Scientist: What surface of the target does this nanobody cover?

Colleague: A largely hydrophobic face, built from helices and strands, on a SnoaL-like domain from Candidatus Nitrosocosmicus franklandus. The structures and binding changes here are all computed, not measured.

Scientist: Here are the sequences, each numbered sequentially rather than by an antibody scheme.

Target: MARDYLSDNFSYVSPVNSFDNPESYLKYFERQYQIRGLTKLDFKKVFTEEKDVCILQEYDSQIMCFWIKVDDNEKINSIRAILDPRPFMQPK

Starting binder: QVQLVESGGGLVQPRGSLRLSCAASGFTSRILAMSWYRQAPGKEREMVSTIGSVLFPINYSDSVKGRFTISRDNAKNTVYLHMNSLKPEDTAVYYCNALTIRGFPWGQGTQVTVSS

Computed backbone of the complex, before any changes:
Amino acid sequence: MARDYLSDNFSYVSPVNSFDNPESYLKYFERQYQIRGLTKLDFKKVFTEEKDVCILQEYDSQIMCFWIKVDDNEKINSIRAILDPRPFMQPK
Amino acid sequence: QVQLVESGGGLVQPRGSLRLSCAASGFTSRILAMSWYRQAPGKEREMVSTIGSVLFPINYSDSVKGRFTISRDNAKNTVYLHMNSLKPEDTAVYYCNALTIRGFPWGQGTQVTVSS
């Protein structure tokens, strides 16, 4: 189901990690959801222009930005996340 | 353009239940997420629940976890908020919102009033 939203050449880049295919991205985020559980997501601002969607959201008291690009088949082709990585960088 | 129409609000007694609906129409874009927000008199609008796709798993605000359930019927482009164990503090105008590849539309809202 989630795979249908992503193009075959989908990529994800953030300050914490990157994935160059949809399967590794989905496996990682499904595992993070299982480990961390549900967290509040609050969309503060959303901007759209043609095939670009930019989202400013609050997550656990920090602001994250996502730049989503969509392809000609209306599938997500790339996501770039801009966030403070320190909460996600585990000591040791 | 995309239009969202909420329905299902009303007056209900404490510990009662309601089901809100949000029907999306008029767009051809893929919906990335649909959310419920609420605003009580004199308060800022707050997120209640989101149901999304690859980036936005189902999530709930702490104040409604265990009492509210969000679901989606993709064939109808409709999202539901099943509200159980309602409390007076749940009284608010409930707004539906959709994150799409072409916009971030809001509905006009539906009033939920929980009284004793």
């Amino acid at each position: 189901m989630a795979r249908d939203y992503l193009s075959d050449n989908f990529s994800y880049v953030s300050p914490v990690n990157s994935f160059d295919n949809p399967e590794s991205y989905l496996k990682y985020f499904e595992r993070q959801y299982q480990i961390r559980g549900l967290t509040k997501l609050d969309f503060k601002k959303v901007f759209t222009e043609e095939k670009d969607v930019c989202i400013l959201q609050e997550y656990d008291s920090q602001i994250m930005c996502f730049w989503i690009k969509v392809d000609d088949n209306e599938k997500i082709n790339s996501i770039r996340a801009i966030l403070d990585p320190r909460p996600f960088m585990q000591p040791k | 353009q995309v239009q969202l129409v909420e329905s299902g609000g009303g007056l209900v007694q404490p510990r009662g239940s309601l089901r809100l609906s949000c029907a999306a129409s008029g767009f051809t874009s893929r919906i990335l997420a649909m959310s419920w927000y609420r605003q009580a008199p004199g308060k800022e609008r707050e997120m209640v629940s989101t149901i999304g796709s690859v980036l936005f798993p189902i999530n709930y605000s702490d104040s409604v976890k265990g009492r509210f359930t969000i679901s989606r019927d993709n064939a109808k482009n409709t999202v539901y908020l099943h509200m159980n164990s309602l409390k007076p503090e749940d009284t608010a105008v409930y707004y539906c919102n959709a994150l799409t590849i072409r916009g971030f539309p809001w509905g006009q809202g539906t009033q939920v009033t929980v009284s004793s």

What does Val54→Tyr/Phe104→Tyr do to the binder?

Colleague: Predicted affinity falls. In CDR2, Tyr54 loses valine's contacts with target Tyr5 and Leu6 and its backbone hydrogen bond to Tyr25. In CDR3, Tyr104 still meets target Phe43 and Val46, but binder Tyr37 loses its hydrogen bond to the Phe43 backbone. The starting design stays.

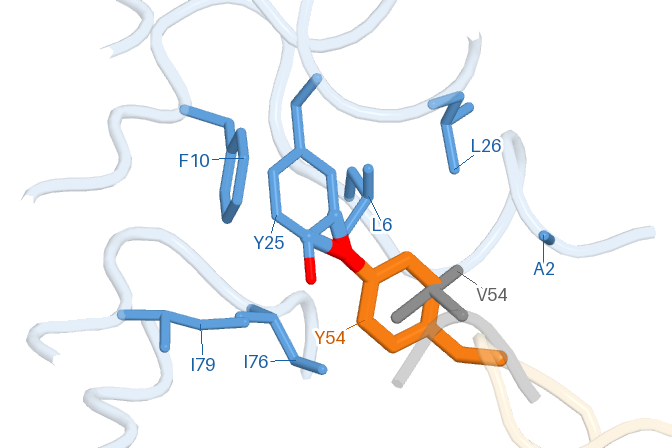
Val54→Tyr near target Leu6, Tyr25 and Leu26, with the old side chain gray, the new one orange and target residues blue. Dashes in these pictures mark polar contacts in a single prediction; the text goes by what most predictions agree on, which may be fewer bonds.

Scientist: What about Arg30→Met/Leu99→Asn/Phe104→Tyr?

Colleague: It is expected to be a much weaker binder, with no reliable placement on the target. Leu99 in CDR3 lay against target Phe43, Val46 and Ile55, a greasy patch that probably suits polar asparagine poorly, though the other substitutions may contribute.

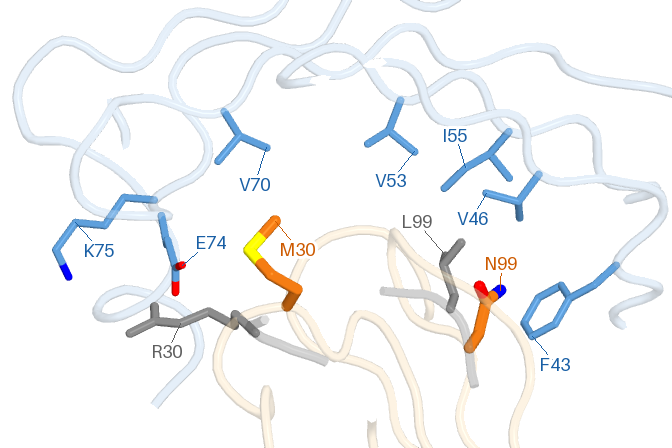
Arg30→Met and Leu99→Asn, with target Phe43, Val46, Ile55 and Lys75.

Scientist: And Arg30→Asn/Leu55→Tyr/Gly103→Thr?

Colleague: Predicted affinity falls sharply, and the binding geometry is again uncertain. Leu55 touched target Phe66, while Gly103 only grazed target Thr48. Larger side chains may crowd either spot, but no new contacts are available to confirm that.

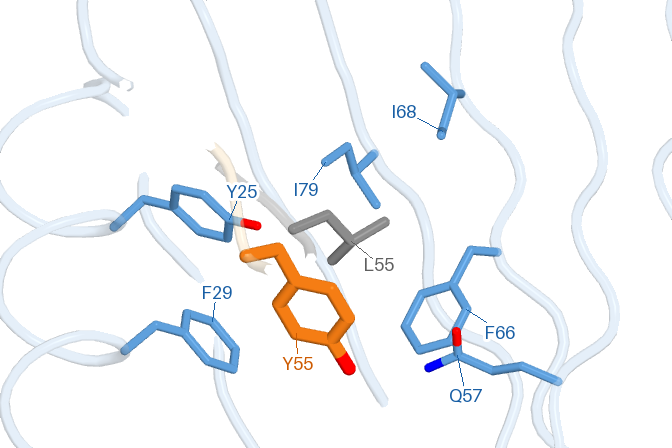
Leu55→Tyr among target Tyr25, Phe29 and Phe66.

Scientist: How does Ser53→Phe/Val54→Tyr fare?

Colleague: It is predicted to bind more tightly and becomes the best design so far. Phe53 only brushes target Tyr5, but Tyr54 now rests against Ala2 and Tyr5 and hydrogen-bonds to Tyr25. Binder Leu55 trades target Phe66 for Tyr25 and Tyr33. Tyr54 also appeared in the first design, so its value seems to depend on the accompanying substitution.

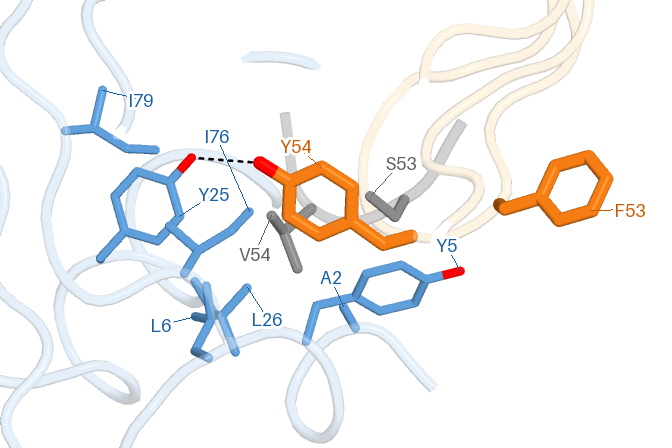
Ser53→Phe and Val54→Tyr near target Ala2, Tyr5 and Tyr25.

Scientist: Building on that, Arg30→Tyr/Tyr54→Gln/Leu55→Trp?

Colleague: That is computed to be highly unfavorable, with no dependable docking. Arg30 in CDR1 was hydrogen-bonded to the target's Glu74 backbone, and Leu55 nestled among target Tyr25, Leu26, Phe29 and Tyr33. Tryptophan may overfill that space, while glutamine at 54 offers less hydrophobic surface.

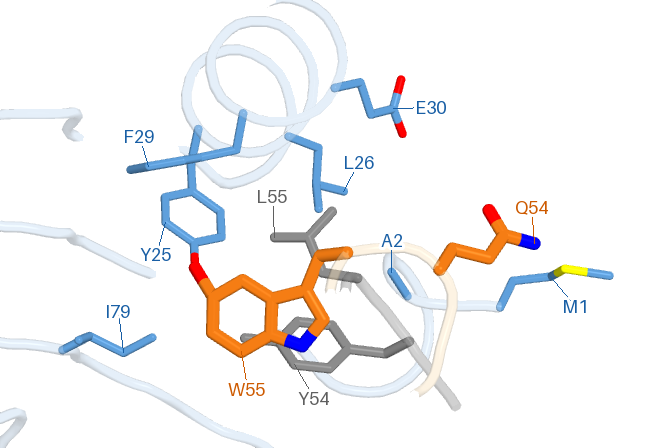
Tyr54→Gln and Leu55→Trp near target Ala2, Tyr25 and Phe29.

Scientist: What happens with Thr50→Arg/Phe104→Tyr?

Colleague: It is predicted to bind much more weakly. Arg50 keeps threonine's hydrogen bond to the target's Leu41 backbone but loses the packing there. Binder Tyr37 and Asn59 also lose their bonds to the target backbone, so the long, charged side chain may disturb this strand edge.

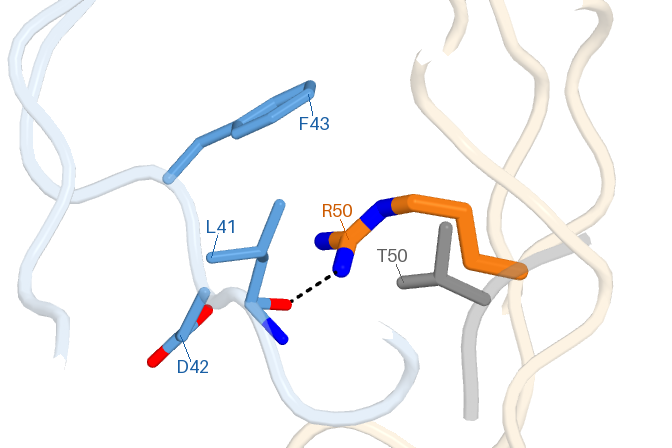
Thr50→Arg beside target Leu41, Asp42 and Phe43.

Scientist: And Ile31→Met/Phe104→Trp?

Colleague: Predicted affinity rises, making this the best design so far. Met31 keeps the same backbone hydrogen bond to target Tyr5. Trp104 retains target Phe43 and Val46 and adds Lys44, so its broader ring plausibly helps by covering more of the strand.

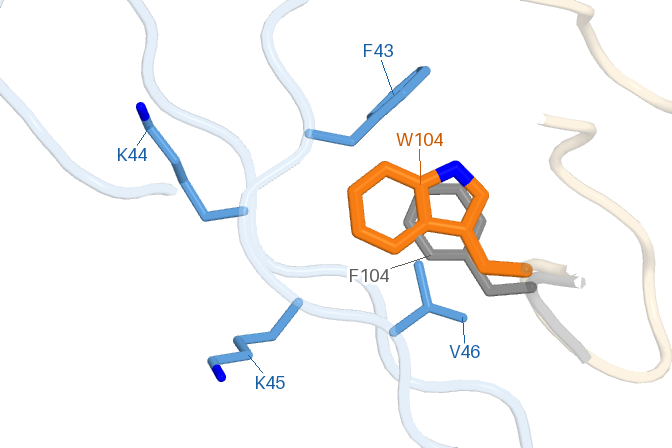
Phe104→Trp with target Phe43, Lys44, Lys45 and Val46.

Scientist: What does Tyr54→Trp/Asn59→Gln do?

Colleague: The pair is predicted to be deleterious. Trp54 leaves target Met1 and Tyr5 and reaches Leu6, Tyr25, Ile76 and Ile79, while binder Leu55 loses target Tyr33. Gln59 moves its hydrogen bond from the target's Leu41 backbone to that of Thr39. The new hydrophobic contacts apparently do not offset the rearrangement.

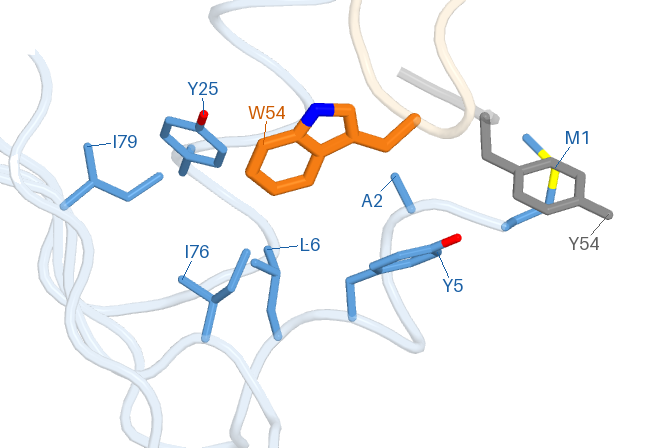
Tyr54→Trp among target Tyr5, Leu6, Ile76 and Ile79.

Scientist: How about Ser35→Trp/Leu55→Ser?

Colleague: Predicted affinity falls steeply. Trp35 reaches target Leu41 and Phe43, which serine hardly approached, but the binder shifts and its Tyr37 loses the hydrogen bonds to target Asp42 and Phe43. Ser55 has no lasting contact, whereas leucine met target Tyr33. Added bulk at one site and lost bulk at the other may both hurt.

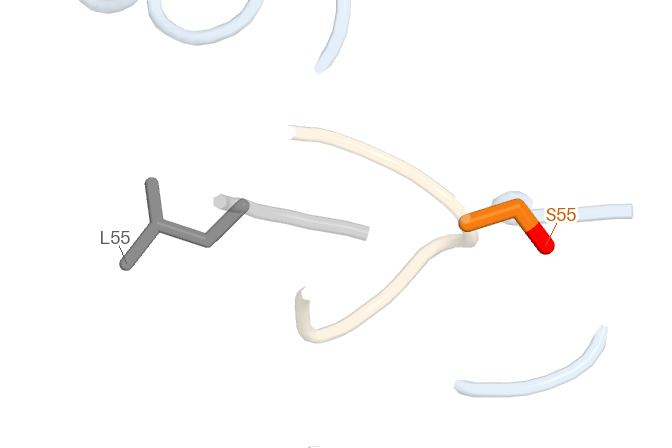
Leu55→Ser, with the old binder laid onto the new pose and no target residue close enough to draw.

Scientist: And Met31→Ile/Gly52→Ile/Tyr54→Phe?

Colleague: This is expected to be a stronger binder, and it becomes the best design so far. Ile52 meets target Leu41, where glycine had no stable contact. Phe54 keeps target Tyr5 and exchanges Met1 and Ala2 for Ile68, Ile76 and Ile79, a nonpolar pocket that probably suits a ring without a hydroxyl. The restored Ile31 loses its backbone bond to target Tyr5, but framework Arg72 now hydrogen-bonds to that tyrosine.

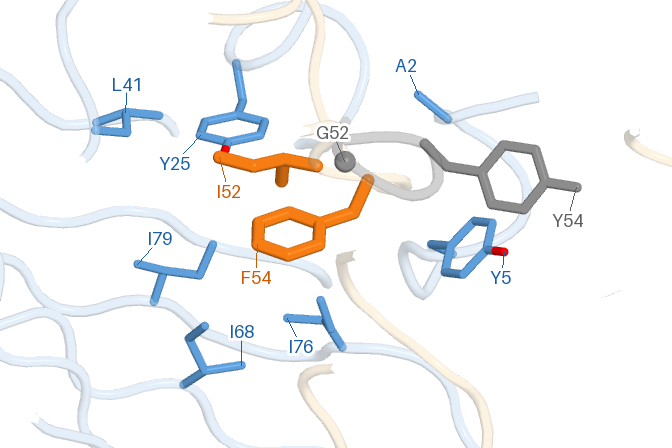
Gly52→Ile and Tyr54→Phe with target Leu41, Ile68, Ile76 and Ile79, the old binder laid onto the new pose.

Scientist: What about Phe53→Tyr/Pro57→Arg/Leu99→Ile?

Colleague: The set is computed to be favorable and takes over as the best design so far. Tyr53 and Arg57 keep their predecessors' contacts with target Tyr5 and Tyr33, respectively. Ile99 adds target Phe43 to Val46 and Ile55, and the backbone of binder Ile58 gains a hydrogen bond to Tyr33. Either gain could matter, and the credit cannot be divided.

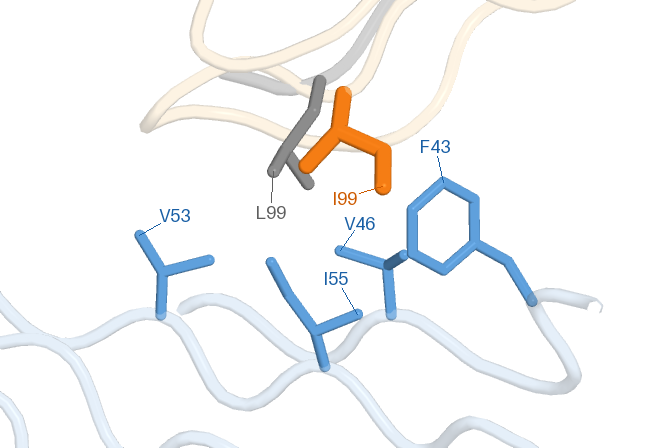
Leu99→Ile with target Phe43, Val46, Val53 and Ile55.

Scientist: From there, Phe54→Val/Ile99→Tyr?

Colleague: It is predicted to bind far more weakly. Val54 regains its backbone bond to target Tyr25 but gives up Phe66, Ile68 and Ile79. Tyr99 loses target Phe43 and Ile55, and binder Tyr37 loses its hydrogen bonds. Valine seems too small for its pocket, and tyrosine too large for its patch.

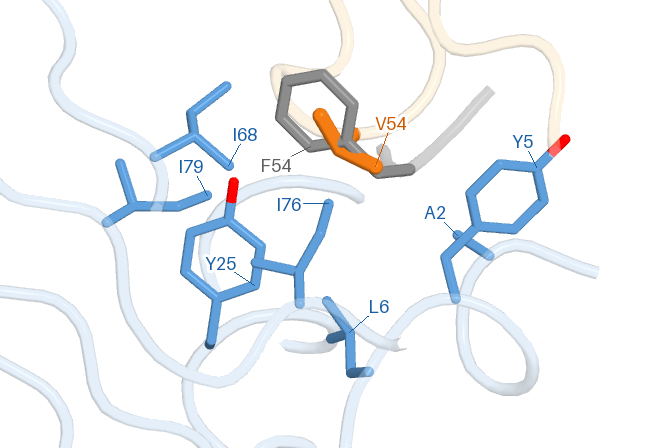
Phe54→Val near target Tyr25, Ile68, Ile76 and Ile79.

Scientist: How does Ile58→Trp/Gly103→Glu do?

Colleague: That is predicted to be strongly deleterious. Trp58 lies against target Tyr33 and hydrogen-bonds to it, replacing isoleucine's backbone bond, while Glu103 only skims target Thr48. These contacts don't explain the drop. Perhaps CDR3 needs glycine's flexibility.

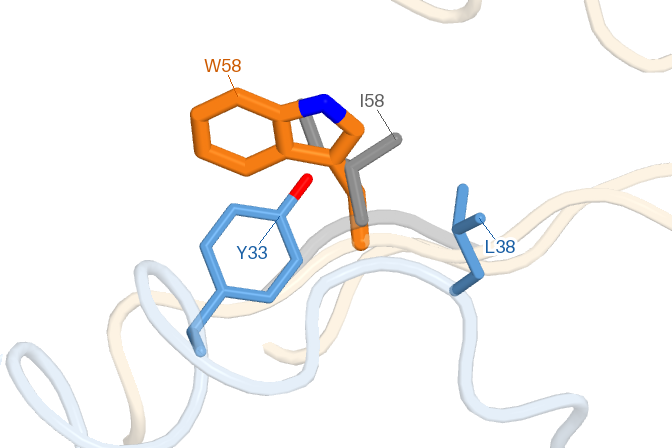
Ile58→Trp beside target Tyr33 and Leu38.

Scientist: And Ala33→Lys/Ile101→Tyr?

Colleague: Expect a much weaker binder. Tyr101 trades target Val53 for Val70 and bonds to the Glu74 backbone. Lys33 presses against target Phe43, which alanine scarcely reached, probably placing a charge in hydrophobic surroundings. Binder Tyr37 and Arg72 both lose their hydrogen bonds to the target.

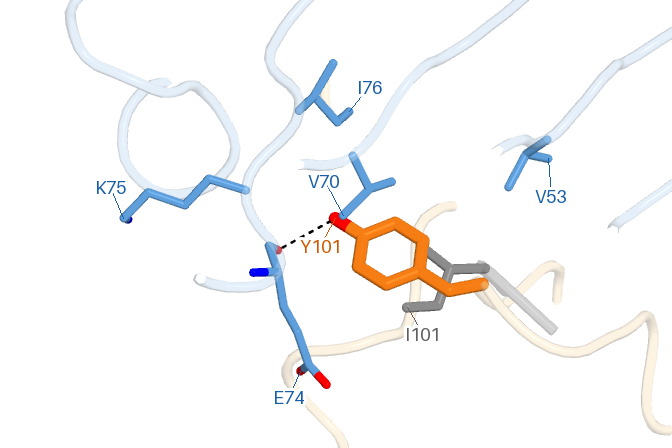
Ile101→Tyr near target Val53, Val70 and Glu74.

Scientist: What comes of Tyr53→Leu/Leu55→Ile/Ile58→Gln?

Colleague: The combination is predicted to be roughly neutral, so the best design so far stays. Leu53 still contacts target Tyr5, and Ile55 keeps Tyr25 but loses Phe29. Gln58 drops the backbone bond to target Tyr33, while binder Phe56 gains target Ala2 and Glu30. Those changes may cancel.

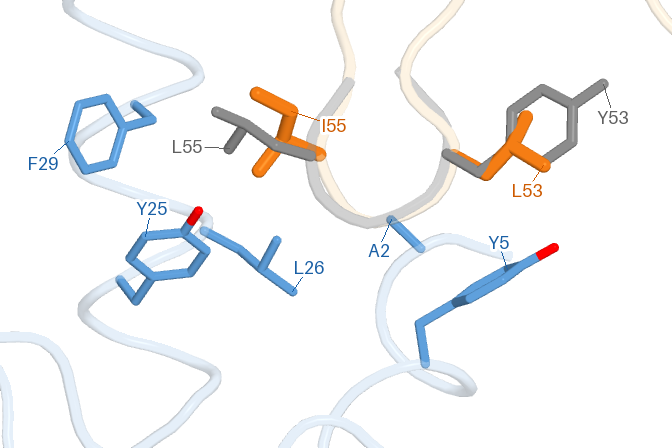
Tyr53→Leu and Leu55→Ile near target Tyr5, Tyr25 and Phe29.

Scientist: And Tyr53→Pro/Phe56→Val/Gly103→Ile?

Colleague: Predicted affinity falls a long way. Pro53 keeps target Tyr5 and Val56 meets Glu30, but binder Leu55 leaves target Tyr25 and Phe29, suggesting a reshaped CDR2. Ile103 loses even glycine's light contact with target Val46 and Thr48.

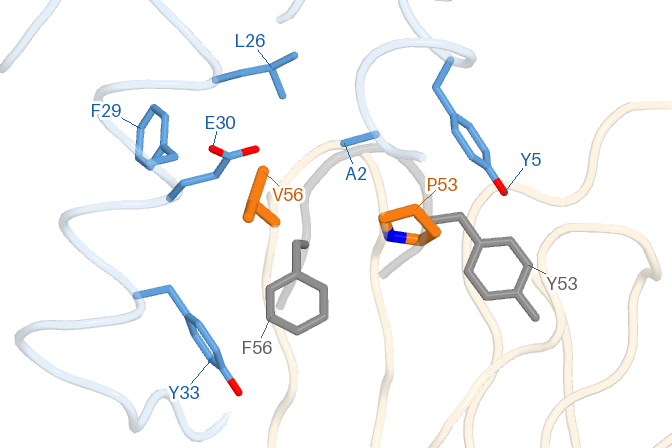
Tyr53→Pro and Phe56→Val near target Tyr5, Phe29 and Glu30.

Scientist: What about Tyr53→Asn/Phe54→Lys/Gly103→Pro?

Colleague: It is computed to be very unfavorable, and its position on the target is unresolved. Lysine would bring a charge into the nonpolar pocket that Phe54 filled, asparagine removes the ring beside target Tyr5, and proline stiffens CDR3. Any of these could contribute.

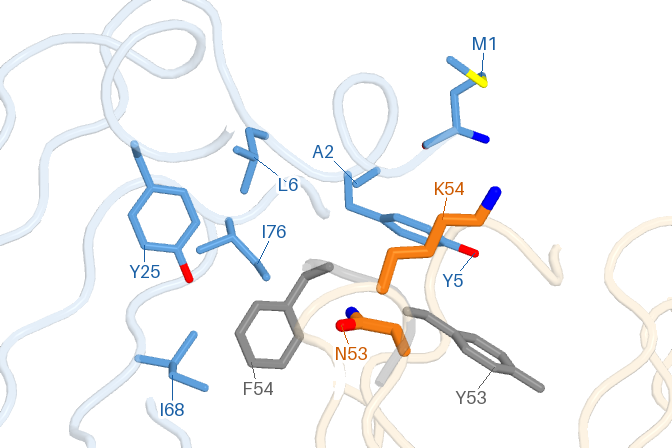
Tyr53→Asn and Phe54→Lys near target Tyr5, Ile68 and Ile76.

Scientist: Which design comes out best overall?

Colleague: The one carrying Gly52→Ile/Ser53→Tyr/Val54→Phe/Pro57→Arg/Leu99→Ile/Phe104→Trp relative to the start. It is predicted to bind far more tightly, with a confidently modelled interface.

Its sequence is: QVQLVESGGGLVQPRGSLRLSCAASGFTSRILAMSWYRQAPGKEREMVSTIIYFLFRINYSDSVKGRFTISRDNAKNTVYLHMNSLKPEDTAVYYCNAITIRGWPWGQGTQVTVSS

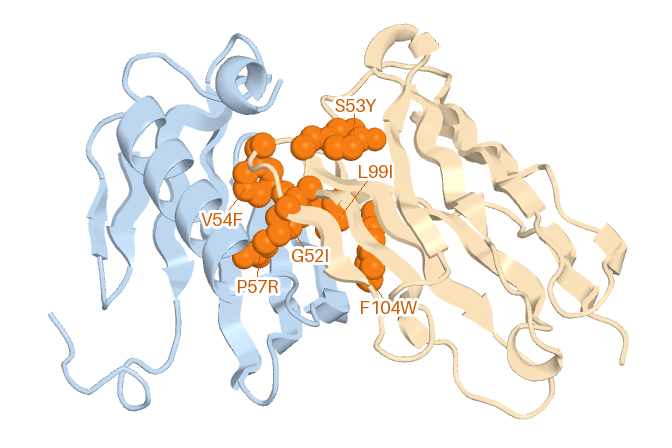
The final complex, with the target pale blue, the binder pale orange and side chains that differ from the start as orange spheres.

Scientist: So what does this target want from a binder?

Colleague: The predictions favor hydrophobic side chains of fitting size, although substitutions came in groups and individual roles are inferred. In CDR2, that means Phe54 in the target pocket of Phe66, Ile68, Ile76 and Ile79, Ile52 against Leu41, a ring or leucine at 53 beside Tyr5, and leucine or isoleucine at 55 by Tyr25. In CDR3, it means Ile99 and Trp104 over target Phe43 and Val46.

They also favor keeping the polar anchors: binder Tyr37 bonded to target Asp42 and the Phe43 backbone, and binder Arg102 in a salt bridge with target Glu74. They disfavor large side chains at binder positions 33, 35 and 50, and polar replacements at 55 and 99 or glutamine and lysine at 54. Every design that replaced Arg30 or Gly103, or put tyrosine at 104, is also predicted to bind more weakly.